The surface this nanobody covers is a helix, a neighbouring strand and the adjoining loops of a ribosomal L7Ae/L30e/S12e/Gadd45 family protein from Savagea. All structures and effects here come from computation, not experiment.

Target: MSYEKVAKANQTIIGIKQTLKTIRAGKAVEIVIAHDADANLLLPILEEANKRQLPVTYVESKKALGEAAGIQVAASIVTLIE

Starting nanobody: QVQLVESGGGLVQAGGSLRLSCAASGSTFKYPPVGWYRQAPGKQRELVAAITYLGSAGYADSVKGRFTLSRDNAKNTVYLQMNSLKPEDTAVYYCNVPDGGSYWGQGTQVTVSS

Predicted starting complex, target first:
């Protein structure tokens, strides 16, 4: 279950800007994106992830993703790192 | 597995319009954002637009205001309406689904003559 993978991950990065930096640094292992995320914010992440053939997993809601990541707010994107 | 088929490309005069389709098969719950990329001869492939399952669309600056994405989830199809086409829009257009890995269609050629 993708929410459980987020909850059990050793290290995660939250948010669009930090995710983009992490992808470009070559440290991202998998990207988890909520279905209700804003597509304008996703474009650079989708393009960079495609270039690097990074796995991208989609979940139903920002609220549930934020809870899985252990934060008190919704998260559009959570990035798993090694 | 997701399979993608693009259609709707062709030759059009500058200022004209085309509508591209990307038909997908597979589970609708597994449908990530669908992206449209284009690749002109001798250039790197670029992402021009993407649309989420819930219908939120985003566009690259080079096409904003001219291209419009929509999707019909009942048909598992995404449409790219391209208006006010310019010769620099000439490219092979690919739809892409980045789910688990990356799924691509075979591409559809768009040629805009001046």
């Amino acid at each position: 279950m993708s929410y459980e993978k987020v909850a059990k991950a050793n290290q995660t990065i939250i948010g669009i800007k930090q995710t983009l930096k992490t992808i470009r640094a070559g440290k991202a292992v998998e990207i988890v994106i909520a279905h209700d995320a804003d597509a304008n914010l996703l474009l650079p992440i989708l393009e960079e992830a495609n270039k690097r053939q990074l796995p991208v997993t989609y979940v139903e809601s920002k609220k549930a993703l934020g809870e899985a990541a252990g934060i008190q707010v919704a998260a559009s994107i959570v990035t798993l790192i090694e | 597995q997701v399979q993608l088929v693009e259609s709707g490309g062709g030759l059009v005069q500058a200022g004209g319009s085309l509508r591209l389709s990307c038909a997908a098969s597979g589970s609708t719950f597994k449908y990530p954002p669908v992206g449209w990329y284009r690749q002109a001869p001798g250039k790197q492939r670029e992402l021009v637009a993407a649309i989420t399952y819930l219908g939120s669309a985003g566009y690259a600056d080079s096409v904003k205001g001219r291209f419009t994405l929509s999707r019909d989830n009942a048909k598992n199809t995404v449409y790219l309406q391209m208006n006010s086409l310019k010769p620099e829009d000439t490219a092979v257009y690919y739809c892409n689904v980045p789910d688990g890995g990356s799924y691509w269609g075979q591409g559809t050629q768009v040629t805009v003559s001046s």

Numbering is sequential along each chain, not an antibody scheme. The target's helix presents A39, N40, L43, L46, E47 and N50, its strand runs from V56 to Y58, and its loops supply H35, D36 and Q53 to P55. Replacements are always in the binder, and each mutant is compared with the baseline, the best design so far.

Where Y31K/D99S is made, predicted affinity is preserved. In CDR1, K31 gains packing and a backbone hydrogen bond with target H35, but binder L54 stops packing on that histidine and binder P33 loses target L46. The gains and losses may cancel.

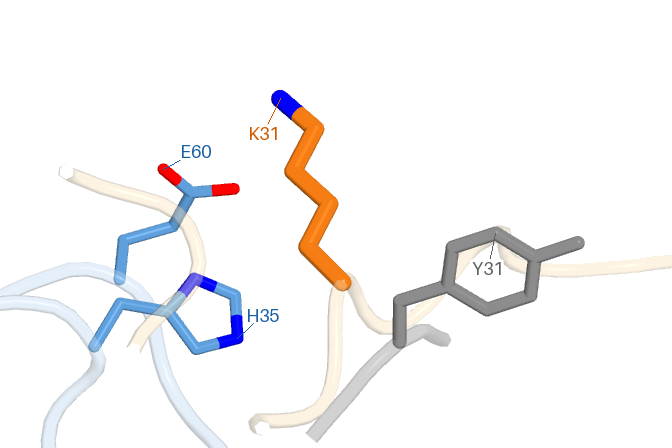
Y31K beside target H35 and E60, with the old side chain gray, the new one orange and target residues blue. These views use one predicted model apiece and draw its polar contacts as dashes; the description keeps to bonds found in a majority of the models.

Against the target, the Y31R/P33F/A57I/G58L form is predicted to perform far worse than the baseline. No reliable pose emerges. Binder P33 normally rests on target L46 and Y58, and binder A57 and G58 skim the helix, so crowding by larger side chains is plausible.

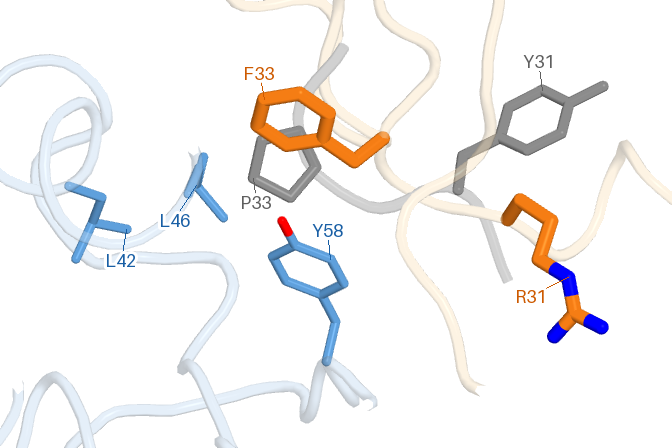
P33F and Y31R with target L42, L46 and Y58.

P33I/L54I/S56K/S102P renders the binder about as potent as before in the model. Binder I33 holds target Y58 but not L46, I54 loosens from target H35 and D36, and the serines' hydrogen bonds to target A39 and N50 vanish. Binder D99 picks up target Y58, though that hardly explains the tie.

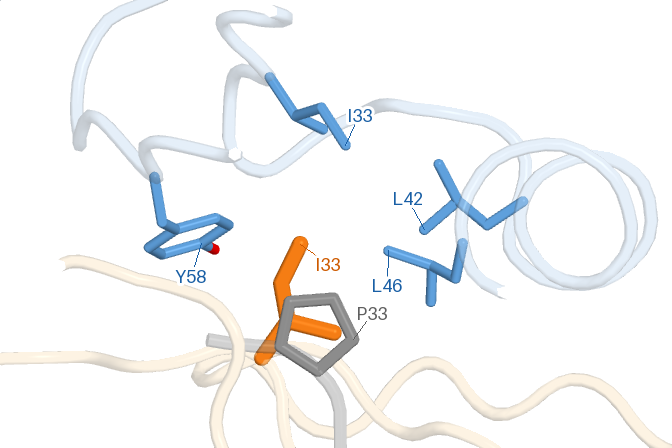
P33I with target I33, L42, L46 and Y58.

The computed binding call for A57V/D99Y is a gain, making this the baseline. Binder D99 only grazes target V56, whereas Y99 packs against target Y58, a reasonable partner for an aromatic ring. Binder V57 stays peripheral, and binder S56 gains a hydrogen bond to target D38. I suspect the tyrosine, but it isn't tested alone.

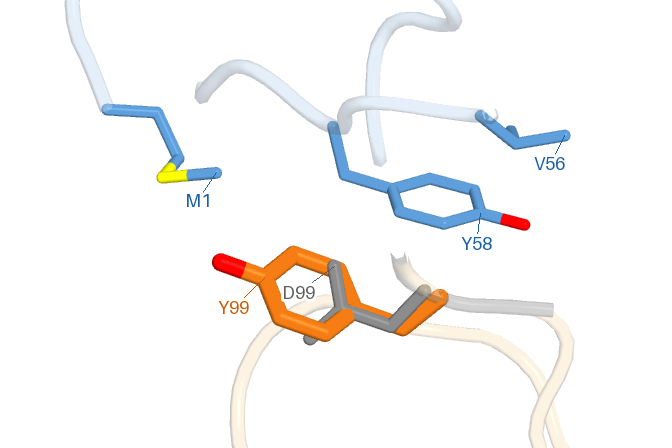
D99Y with target M1, V56 and Y58.

I'd call P32R/P98T/G100F/S102R a heavy loser for predicted binding. It has no convincing pose to inspect. The replacements disturb binder P32, which leans on target Y58, and P98 and G100, whose backbones bond to the target's strand.

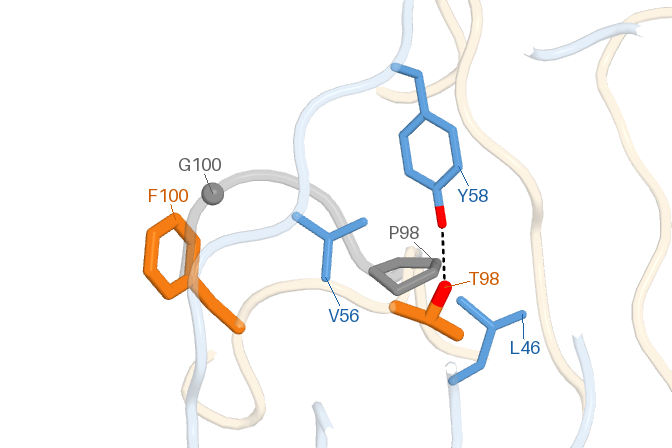
P98T and G100F with target L46, V56 and Y58.

Next to the baseline, P33V/P98N comes out far better in the prediction and takes its place. Binder V33 preserves the packing on target L46 and Y58. N98 gives up proline's contact with target L46 and keeps the backbone bond to Y58, while adding hydrogen bonds to target N50 and the backbone of target L54 and V56. An amide can both donate and accept, which likely suits this polar spot. Binder Y37 and N96 also gain bonds to N50.

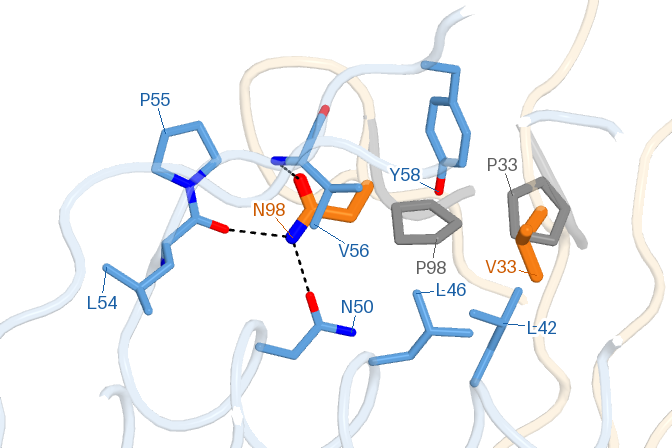
P98N and P33V with target L46, N50, L54, V56 and Y58.

Where V33W/A50I is made, expected affinity falls sharply. Binder W33 spreads across target residues from I33 to Y58, and I50 packs on target L46. However, the pose shifts, breaking the bonds from binder Y37 to target N50 and binder L47 to target E47. The added bulk seems to displace the framework.

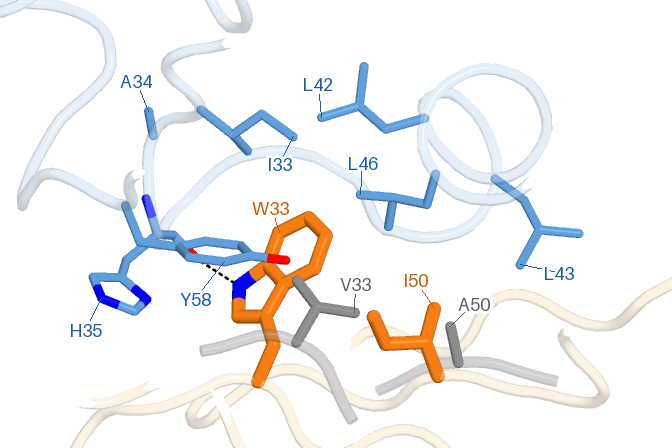
V33W and A50I with target I33, H35, L42, L43, L46 and Y58.

The N96H/G100L form performs worse than the baseline in the model. Binder H96 loses asparagine's hydrogen bond to target N50, while L100 retains the backbone bond to target V56 and adds packing on T57. The broken bond looks the likelier cause.

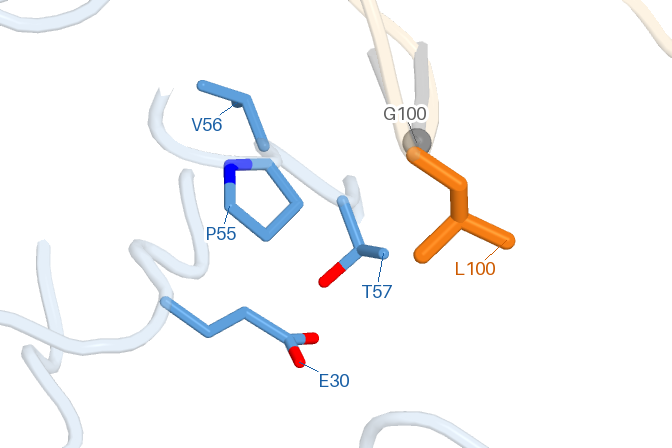
G100L with target E30, P55, V56 and T57.

Y31G/S56N leaves the binder neither more nor less potent, as predicted here. Binder Y31 has no stable contact in this baseline, and G31 bonds through its backbone to target H35. Binder N56 reproduces serine's bond to the backbone of target A39, so either small polar residue appears adequate.

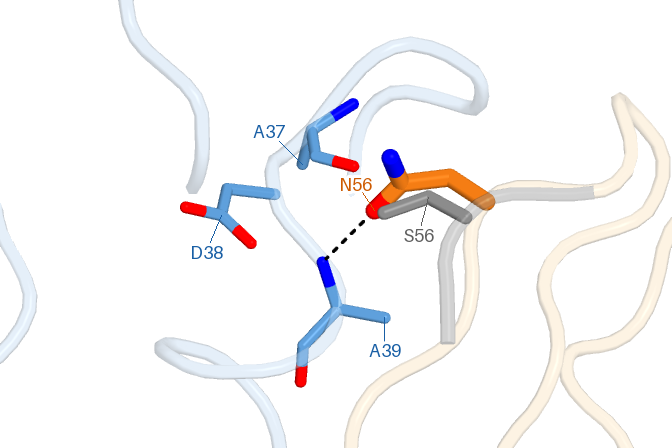
S56N with target A37, D38 and A39.

For Y31G/P32S/G100R/S102P, the predicted binding call is a gain, and all four replacements enter the baseline. Binder G31 only brushes the target, S32 still packs on target Y58, and R100 keeps the backbone pairing with target V56. P102 trades a hydrogen bond to target N50 for packing on Q53. These modest changes don't clearly explain the improvement.

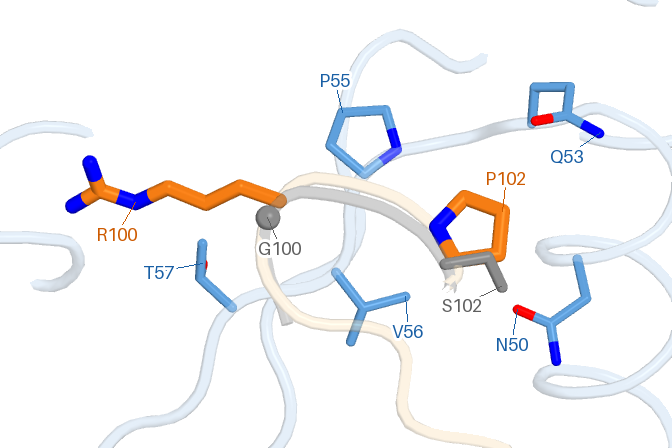
G100R and S102P with target N50, Q53, P55, V56 and T57.

On modelled binding, I'd call L54F/P102Y a loser by a wide margin. Binder F54 extends to target E60, and Y102 adds packing and bonds to the backbone of target A49 and L54. Meanwhile binder S32, V33 and T52 lose their packing on target Y58, L46 and A39, respectively. Bigger rings at the edges may unseat the centre.

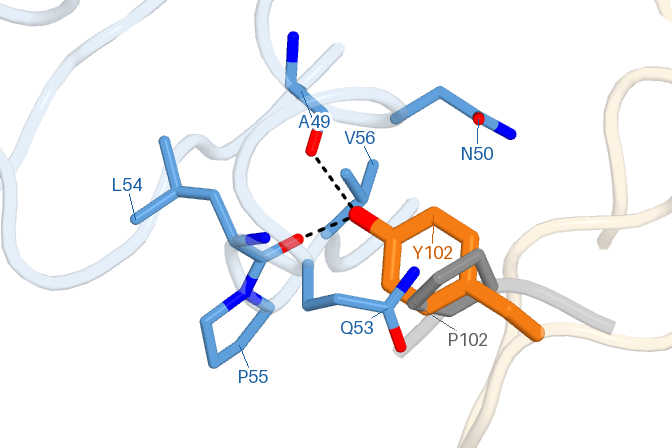
P102Y with target A49, N50, Q53, L54, P55 and V56.

Compared with the baseline, S32K/V33T/N98I/P102N is predicted to be far worse. Isoleucine cannot make the side-chain hydrogen bonds of binder N98, leaving only the backbone bond to target Y58, and binder N96 and R100 lose their bonds too. The more polar T33 drops target L46, K32 loosens from Y58, and N102 leaves Q53. With so much lost, blame is hard to assign.

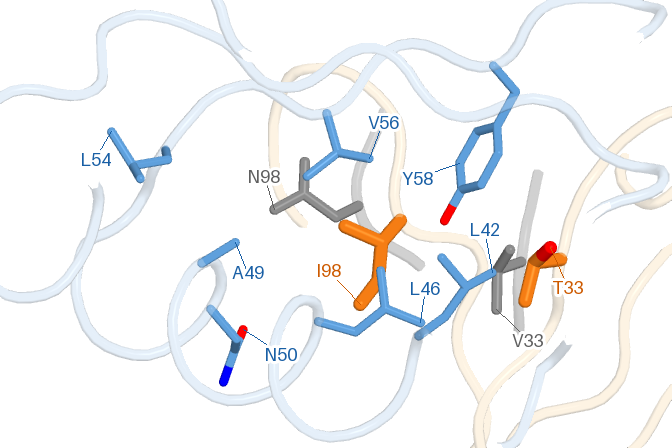
N98I and V33T with target L46, N50, L54, V56 and Y58.

With G58P/Y59F, computed affinity drops steeply. Binder P58 packs on target A39 and L43, which glycine only skims, and F59 loses tyrosine's faint contact with the helix. Binder S56 loses its bond to target A39, and N98 and Y99 lose their hold on target Y58. Filling the space beside the helix may pry other contacts apart.

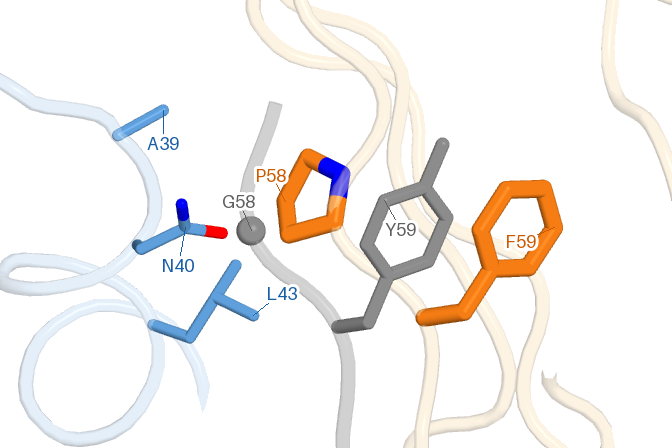
G58P and Y59F with target A39, N40 and L43.

The T52I/G58W form is also expected to perform far worse than the baseline. Binder I52 packs on target A39 as threonine does, and W58 reaches target L43. Yet hydrogen bonds from binder L47, S56 and N98 to target E47, A39 and Y58 disappear, again suggesting little room at binder position 58.

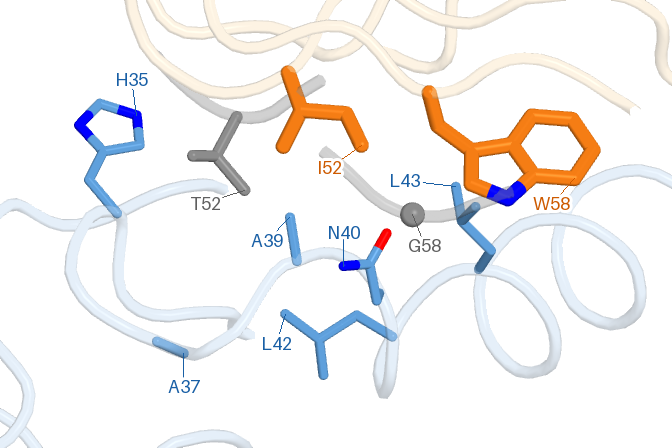
T52I and G58W with target A39, N40, L42 and L43.

A50Y/N98V renders the binder much less potent in the prediction. No pose is trustworthy. Tyrosine may not fit where binder A50 lies close to target A39, L43 and L46, and valine lacks the amide of binder N98. Either could be enough.

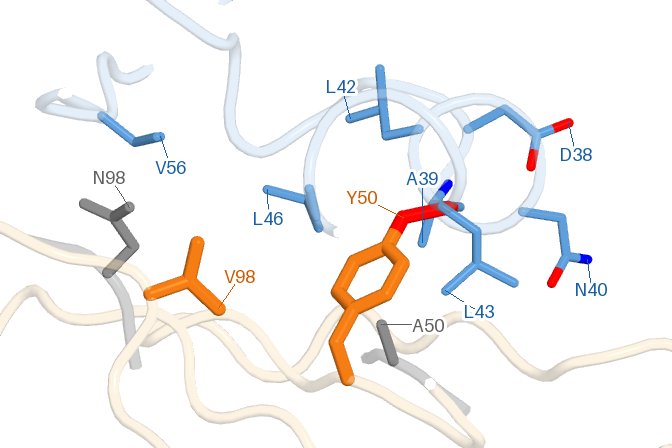
N98V and A50Y with target A39, L43, L46 and V56.

The modelled binding call for S32N/A50K is a large loss. Again the pose is unresolved. Binder N32 replaces a serine that sits against target Y58, while K50 would put a long, charged side chain beside the target's leucines, probably a poor match.

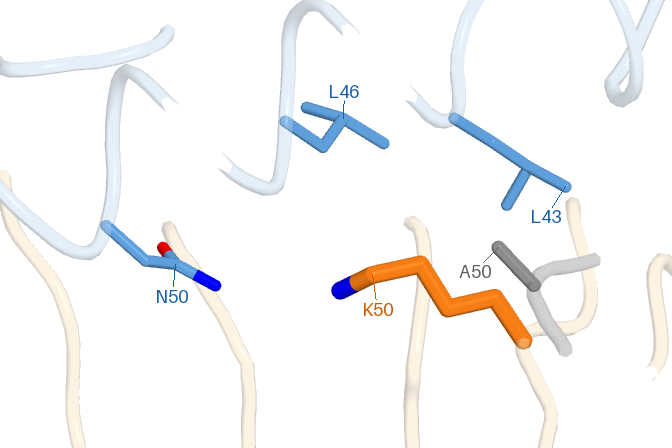
A50K with target L43, L46 and N50.

The best design overall therefore carries Y31G/P32S/P33V/A57V/P98N/D99Y/G100R/S102P. It is predicted to bind far better than the starting nanobody, with a confidently modelled interface.

Final nanobody: QVQLVESGGGLVQAGGSLRLSCAASGSTFKGSVVGWYRQAPGKQRELVAAITYLGSVGYADSVKGRFTLSRDNAKNTVYLQMNSLKPEDTAVYYCNVNYRGPYWGQGTQVTVSS

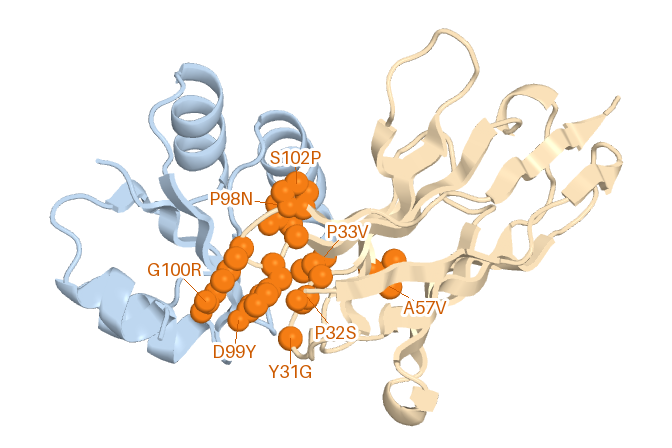
The whole final complex, with the target pale blue, the binder pale orange and side chains that differ from the start as orange spheres.

For this target, the predictions favor a CDR3 that hydrogen-bonds along the strand and around N50. That means asparagine at binder 98 and 96, supported by framework Y37 and W104. Binder 100 pairs with target V56 through its backbone and can accommodate arginine, while proline at binder 102 suits Q53. Target Y58 takes a tyrosine at binder 99, a small residue at 32 and a compact nonpolar one such as valine at 33, which also covers target L46. Further along, binder L47 holds target L43 and E47, binder T52 and a small polar residue at 56 meet A39, and binder Y53 and L54 cover the H35 loop. Binder 31 is comparatively forgiving.

The predictions argue against enlarging binder A50 or G58, putting aromatics at 33, or giving up the amides at 96 and 98. Since every mutant combines replacements, these are patterns rather than isolated effects. Above all, avoid extra contacts that come at the cost of the existing hydrogen bonds and central packing.